Mutational analysis of a minibinder against a bacterial RpiR-type protein

A helical lysine, with an arginine and several aromatic side chains nearby, lies at the centre of the site on the target, a bacterial HTH rpiR-type domain-containing protein. Every structure and effect reported here comes from computational prediction, not measurement.

Target sequence: MIMDKLNDVTNSYKKNSTFYILSLFFQEHIHEIPYITMDEVAIRTFVSKSQISKYVRYLDYKTYIDFKDACLEYLESLERRRHDFDVYDNMKDNILNFTNTMIYFLNSLTNSLDYNRLELLIKQLTSANTIYVFAQGDARYLCHQIQTELQVINKNVIICDVDFNHSYDINDNDLLLVLSIDGNTFKYNKRVVKRLEETNGTKWLISCQSNIRFKGKQLHVPIQYEKFNAYFFKYVIDLLILNLKQTY

Starting binder, 65 residues: MTEDELNALIARFLDDPDAFADEAVLDALFDAGLDHRGNPAAFEIIDHFAEHDDETVLRRPRERR

Modelled complex:
């Protein structure tokens, strides 16, 4: 936003114009602009304060203070983006970098996945009379996916309430499947955890977290970037469904 | 201010900028240009101020001394 306005001036005016001089100065010194006065700008650019005032109004800022606030917001946005992901100057390169990163990590995931654990889970899901699926938060939509997809192969799937507060008649021939992408249920919802522990039958947890105290079997989703946990988790669920359908 | 009045004022300024020595008048003229950006005359006045510091216009003879 602010950088586009500065560039529009340098694209529109000659190098010896005062507006061009100001835009170039602000671009080159953007990191210090929130902390310097209009007087300091005037001294360093040899442009009058009156002209600086006209310049900022040309850019649709009422005052130099409003212009400085826009510069600060721009710097704060850069800092936020630096912590997330490498960002390139154009959309196509950003898309390609994101896509190639995902391809690399998906391939790494398939090499790291515990296939023996996955096979055991598939066997036990196949033999279960009723599959009870439970999740909170971001994983909850996957319960609906599992129910819908396994109905195609005549599996009875019940989605448990979000608090696991109903009395479910889960017996030795049934399976409780718990989905927790980041393990937050186990960190923040001790009442739910107690209810899950008190449930009978075969219990499985799928999570990107490897250190969850869970009274049952676990399938760990191997991760390399926590920001992508939801993608990797969904991918493992899709692999589970794919292989369940293949055994029927 | 009408478009005709704006055009006449801008034409007078561009013909003899030194006759407009009052900083408040120059500032008002620039703001009038910003308010009428669809008018070709407004672009001429905006471009004039973008290329020339109003201090430079007011001090032009003094700076040569």

The binder meets the site mainly through helices 3 and 4. Helix 3 presents acidic and hydrophobic side chains to the target's central lysine, K54, and its neighbours R57 and Y58, while helix 4 reaches target Y13, S17, T18 and F19. Each step is compared with the parent sequence, meaning the best design so far.

Step 1 makes D27->S, L29->F and F30->Y in binder helix 3. D27 forms salt bridges with target K54 and R57, F30 rests against target F19 and K54, and L29 has no stable contact. Once these mutations are in the sequence, predicted affinity is much lower. The variant cannot be placed reliably on the target, so no single mutation can be blamed.

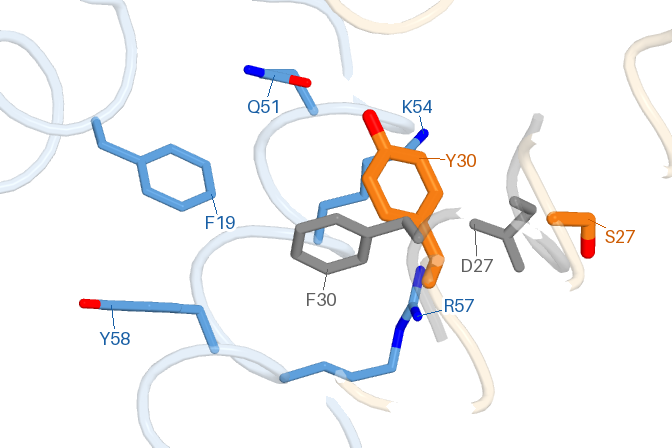
F30->Y and D27->S are overlaid on the parent pose, with old side chains gray, new ones orange and target F19, Q51, K54, R57 and Y58 blue. Only one of the repeated predictions is pictured each time, with dashes for its possible hydrogen bonds; only those that persist from model to model count as bonds in the text.

Step 2 combines N7->D in binder helix 1 with F30->Y and G33->L in helix 3. Of the old residues, only F30 touches the target, at F19 and K54. Introducing these mutations greatly raises predicted affinity, and the variant becomes the parent sequence. The pose shifts, and Y30 lies against target K54 and R57 while hydrogen bonding to the K54 backbone. D7 and L33 make no lasting contact. The added hydroxyl plausibly anchors the ring, although leucine may also stabilize the helix better than glycine does.

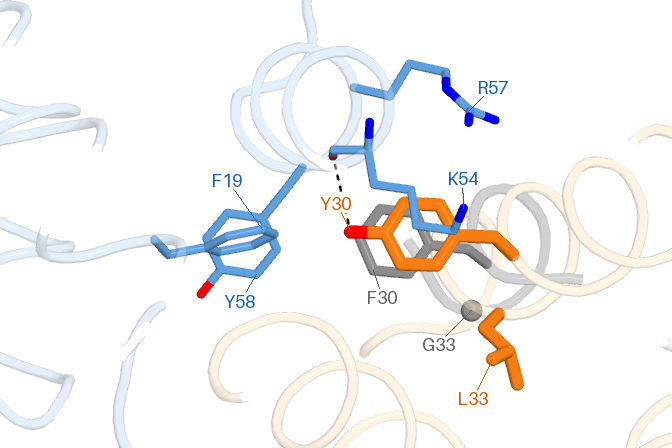
F30->Y and G33->L are shown with target F19, K54, R57 and Y58.

Step 3 makes D35->S, R37->V and F49->V. Binder R37, in a loop, touches target Y58, hydrogen bonds to its backbone and pairs with target D60. Binder F49, in helix 4, leans on target K54, while D35 has no steady partner. Put simply, the binder is predicted to stick far less tightly. No reliable complex emerges. Valine probably lacks the reach of either large side chain, but the effects are not separated.

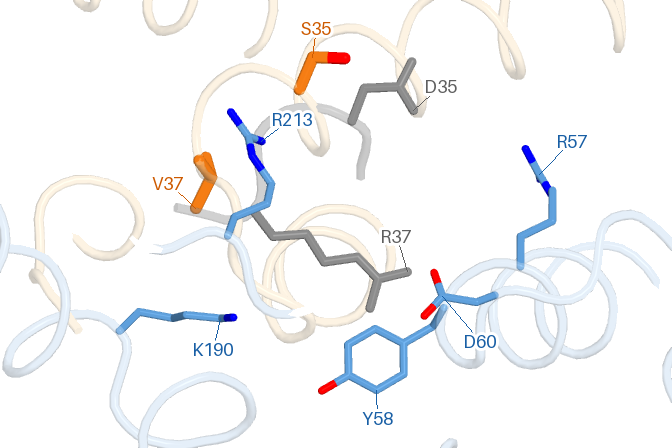
R37->V and D35->S are overlaid on the parent pose near target R57, Y58 and D60.

Step 4 makes L6->I in binder helix 1, where leucine has no persistent target contact. The predicted binding outcome, relative to the parent sequence, is a loss. I6 also stays off the target. Elsewhere, the binder backbone gains hydrogen bonds to target T18 and Q51, and binder D27 loses its salt bridge to target K54. Any effect seems indirect, and the contacts do not clearly explain it.

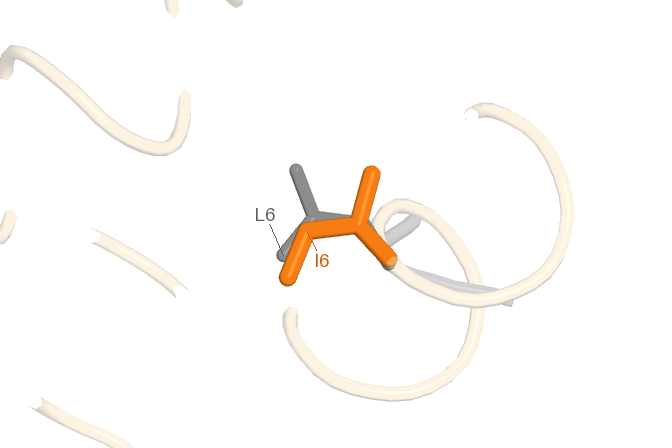
L6->I is shown, with no target residue close enough to draw.

Step 5 makes R12->D, Y30->F, F43->R and D53->E. Binder Y30 holds target K54 and R57, loop residue D53 grazes target T18 and Q51, and the others have no stable contact. Assessed against the parent sequence, the variant's modelled binding is worse. F30 still touches target K54 but cannot bond to its backbone, and binder D54 loses its links to target S50 and K54. These losses may outweigh the hydrogen bonds from E53 to target S48 and the faint contact of R43 with target H166.

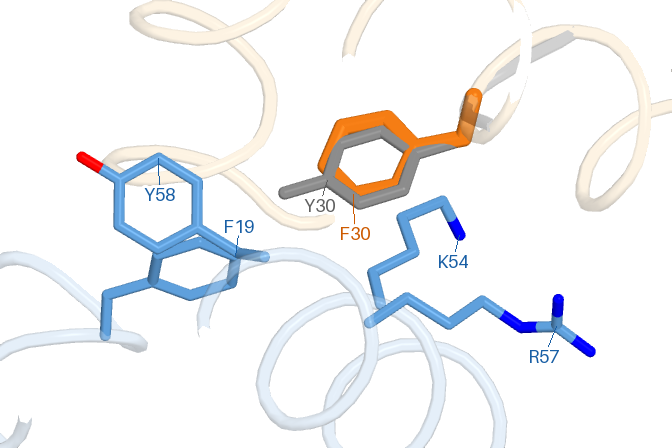
Y30->F is shown with target F19, K54, R57 and Y58.

Step 6 makes D27->Y and L34->E in binder helix 3, and P40->Y and E44->D in helix 4. D27 pairs with target K54 and R57, L34 lies against target R57 and Y58, and the others do not engage the target. This binder is a much weaker predicted hit than the parent sequence. Its placement is uncertain, but removing salt bridges and putting a charge into a hydrophobic contact could both be costly.

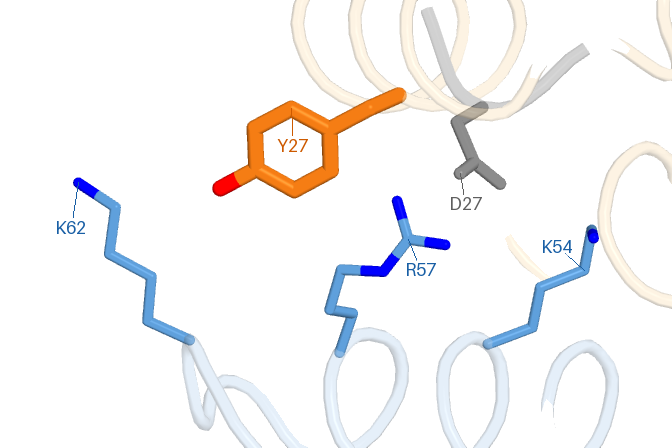
D27->Y is overlaid on the parent pose near target K54, R57 and K62.

Step 7 makes D27->S, R37->K and D47->N. Binder D27 pairs with target K54 and R57, R37 engages target Y58 and D60, and D47 hydrogen bonds to target Y13. With these mutations in place, affinity is expected to be lower. S27 hydrogen bonds to target R57, and N47 preserves the bond to Y13. K37 keeps hold of target Y58 but loses the D60 salt bridge and sits near the like charge of target R195, which may contribute to the decline.

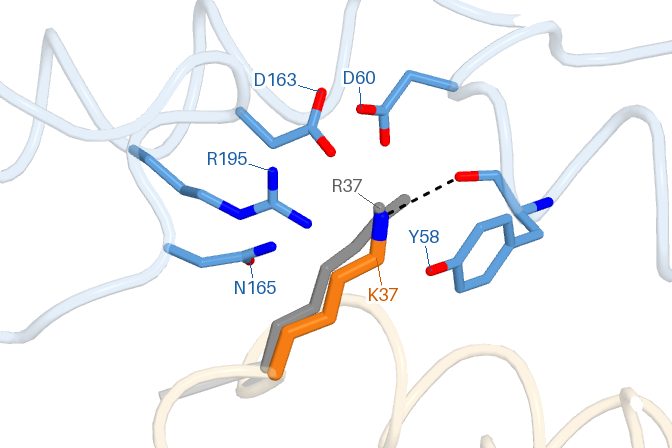
R37->K is shown with target Y58, D60, N165 and R195.

Step 8 makes Y30->R, D31->V and P40->L. Binder Y30 sits against target K54 and R57, D31 forms a salt bridge with that same arginine, and P40 has no regular partner. Introducing these mutations sharply lowers computed affinity. No dependable pose results. Adding a positive charge and removing a negative one beside basic target residues probably creates repulsion.

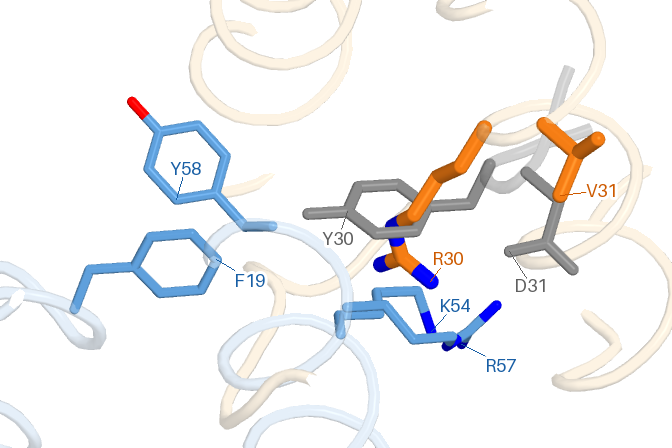
Y30->R and D31->V are overlaid on the parent pose near target F19, K54, R57 and Y58.

Step 9 makes F43->M in binder helix 4, where phenylalanine has no consistent target contact. In short, the binder is predicted to stick more tightly, and M43 joins the parent sequence. The methionine only brushes target Y13. Its flexible side chain may fit the edge of the interface more easily, though so light a contact does not fully explain the gain.

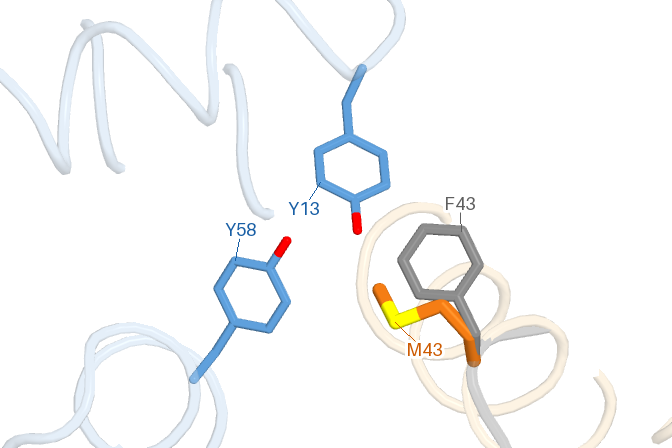
F43->M is shown with target Y13 and Y58.

Step 10 makes Y30->F, R37->V and A50->W. Binder Y30 bonds to the target K54 backbone, and R37 engages target Y58, D60 and N165. Binder A50, in helix 4, nestles against target Y13 and F19, with backbone hydrogen bonds to T18 and F19. Against the parent sequence, the predicted outcome is a large loss. The complex cannot be modelled with confidence. Tryptophan probably overfills the space around the alanine, while the other mutations remove polar anchors.

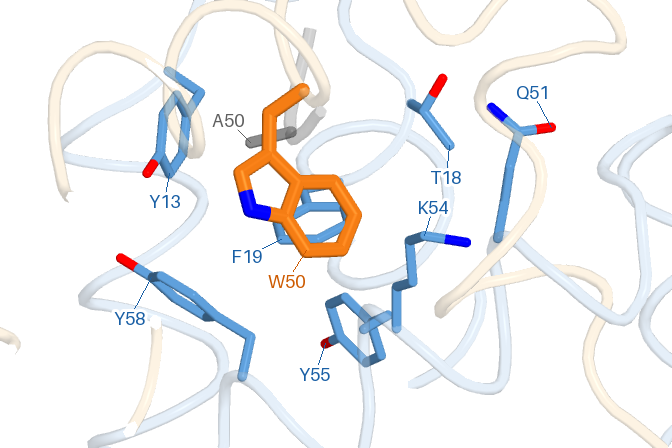
A50->W is overlaid on the parent pose among target residues including Y13, T18, F19 and Y55.

Step 11 makes D47->L in binder helix 4, where aspartate both touches target Y13 and hydrogen bonds to it. Compared with the parent sequence, the variant's computed binding is judged worse. Leucine keeps the packing but loses the hydrogen bond, suggesting that this tyrosine prefers a polar partner here to added hydrophobic surface.

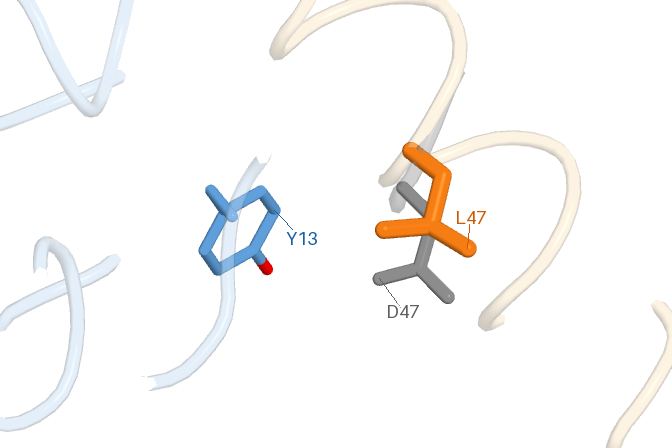
D47->L is shown with target Y13.

Step 12 restores starting residues through Y30->F, L33->G and M43->F. Binder Y30 holds target K54 and R57, M43 grazes target Y13, and L33 has no stable contact. The resulting binder is a far weaker predicted hit than the parent sequence. F30 touches target F19, K54 and Y58 without the backbone hydrogen bond, F43 meets target N165, and binder R37 lets go of target Y58. The variant differs from the start only by N7->D, so that mutation alone appears unable to account for the gains so far.

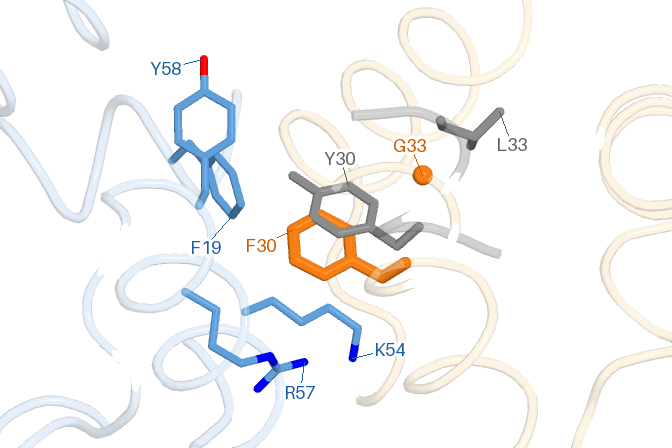
Y30->F and L33->G are shown with target F19, K54, R57 and Y58.

Step 13 makes L6->I, D27->S, H48->R and E51->H. Binder D27 pairs with target K54 and R57, E51 in helix 4 touches target S17, and L6 and H48 lack steady contacts. Once these mutations are in the sequence, predicted affinity is higher, and all are carried into the parent sequence. H51 lies against target Y13 and S17 and hydrogen bonds through its backbone to T18. S27 hydrogen bonds to target R57, while I6 and R48 stay off the target. The broader contact of H51 may help, particularly as L6->I alone is unfavorable in step 4, but no variant isolates it.

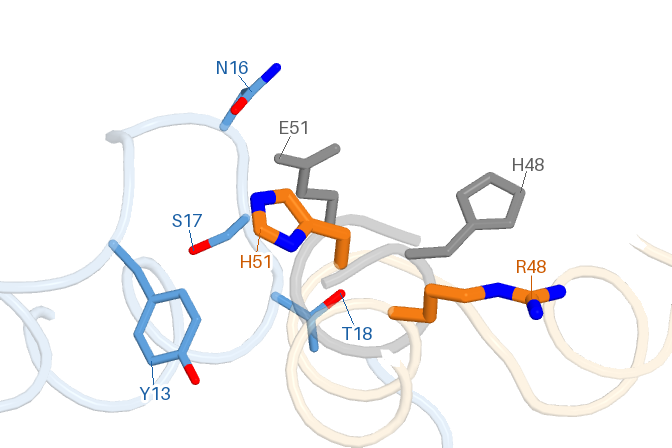
E51->H and H48->R are shown with target Y13, N16, S17 and T18.

Step 14 makes T2->Q, D31->W, H36->Q and A50->V. Binder D31 pairs with target R57, A50 fits against target Y13, T18 and F19, and loop residues T2 and H36 have no lasting contact. Introducing these mutations greatly lowers predicted affinity. The binder has no well-defined pose. Loss of the salt bridge and crowding by the branched valine are both plausible causes.

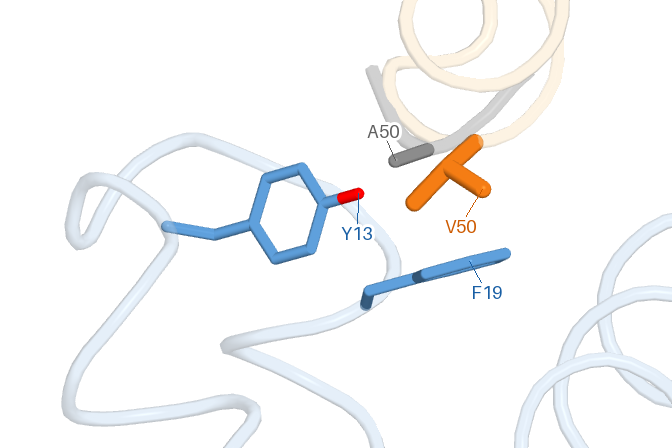
A50->V is overlaid on the parent pose near target Y13 and F19.

Step 15 makes Y30->Q alone, replacing the binder tyrosine that lies against target K54 and R57 and bonds to the K54 backbone. Put simply, the binder is expected to stick much less tightly. No reliable pose is found. Glutamine can also donate a hydrogen bond, so polarity alone seems insufficient. The rigid ring probably both covers the long basic side chains and positions the hydroxyl.

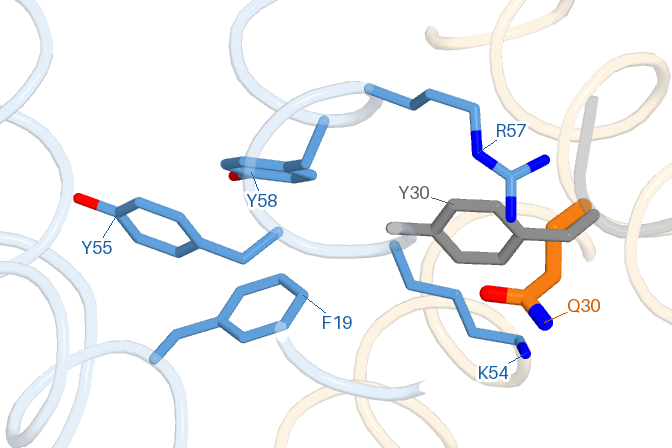
Y30->Q is overlaid on the parent pose near target F19, K54, Y55, R57 and Y58.

Step 16 makes F49->M in binder helix 4, where the ring rests on target K54. The predicted binding outcome, with the parent sequence as the comparison, is a large loss. M49 hydrogen bonds through its backbone to target Q51 but no longer lies against K54. A flat ring likely covers the hydrocarbon part of the lysine better than a flexible chain can.

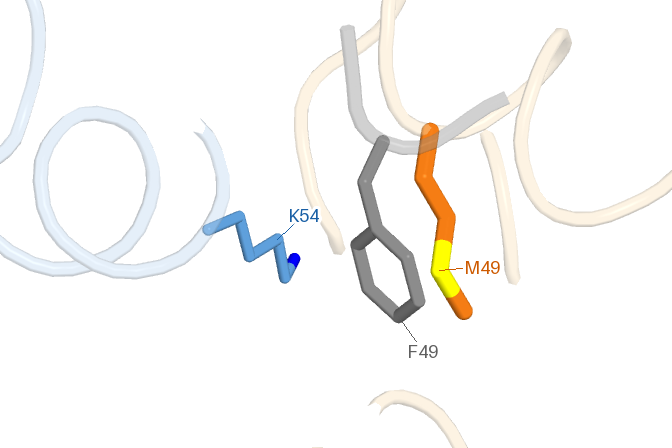
F49->M is shown with target K54.

The best design overall comes from step 13 and is predicted to bind far better than the start, with a confidently modelled interface. It carries L6->I, N7->D, D27->S, F30->Y, G33->L, F43->M, H48->R and E51->H.

Final sequence: MTEDEIDALIARFLDDPDAFADEAVLSALYDALLDHRGNPAAMEIIDRFAHHDDETVLRRPRERR

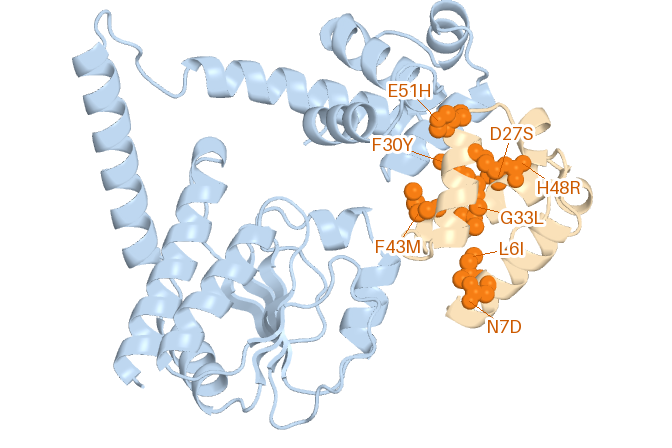
The final complex is shown with the target pale blue, the binder pale orange and side chains that differ from the start as orange spheres.

The predictions favor a binder that sets aromatic rings against target K54, with tyrosine at binder position 30 and phenylalanine at 49. Near target Y13, they favor a hydrogen-bonding side chain at binder position 47 and methionine over phenylalanine at 43. Single mutations support each of these choices. Combined mutations suggest, less firmly, keeping binder D31 opposite target R57, L34 against target R57 and Y58, R37 between target Y58 and D60, a small A50 beside target F19, and H51 against target Y13 and S17. Binder position 27 can hold aspartate or, in some backgrounds, serine, both of which engage target R57.

The predictions disfavor losing either ring at target K54 or replacing the polar partner of target Y13 with a hydrophobic one. Added bulk at binder position 50 and positive charge facing target K54 and R57 also appear best avoided.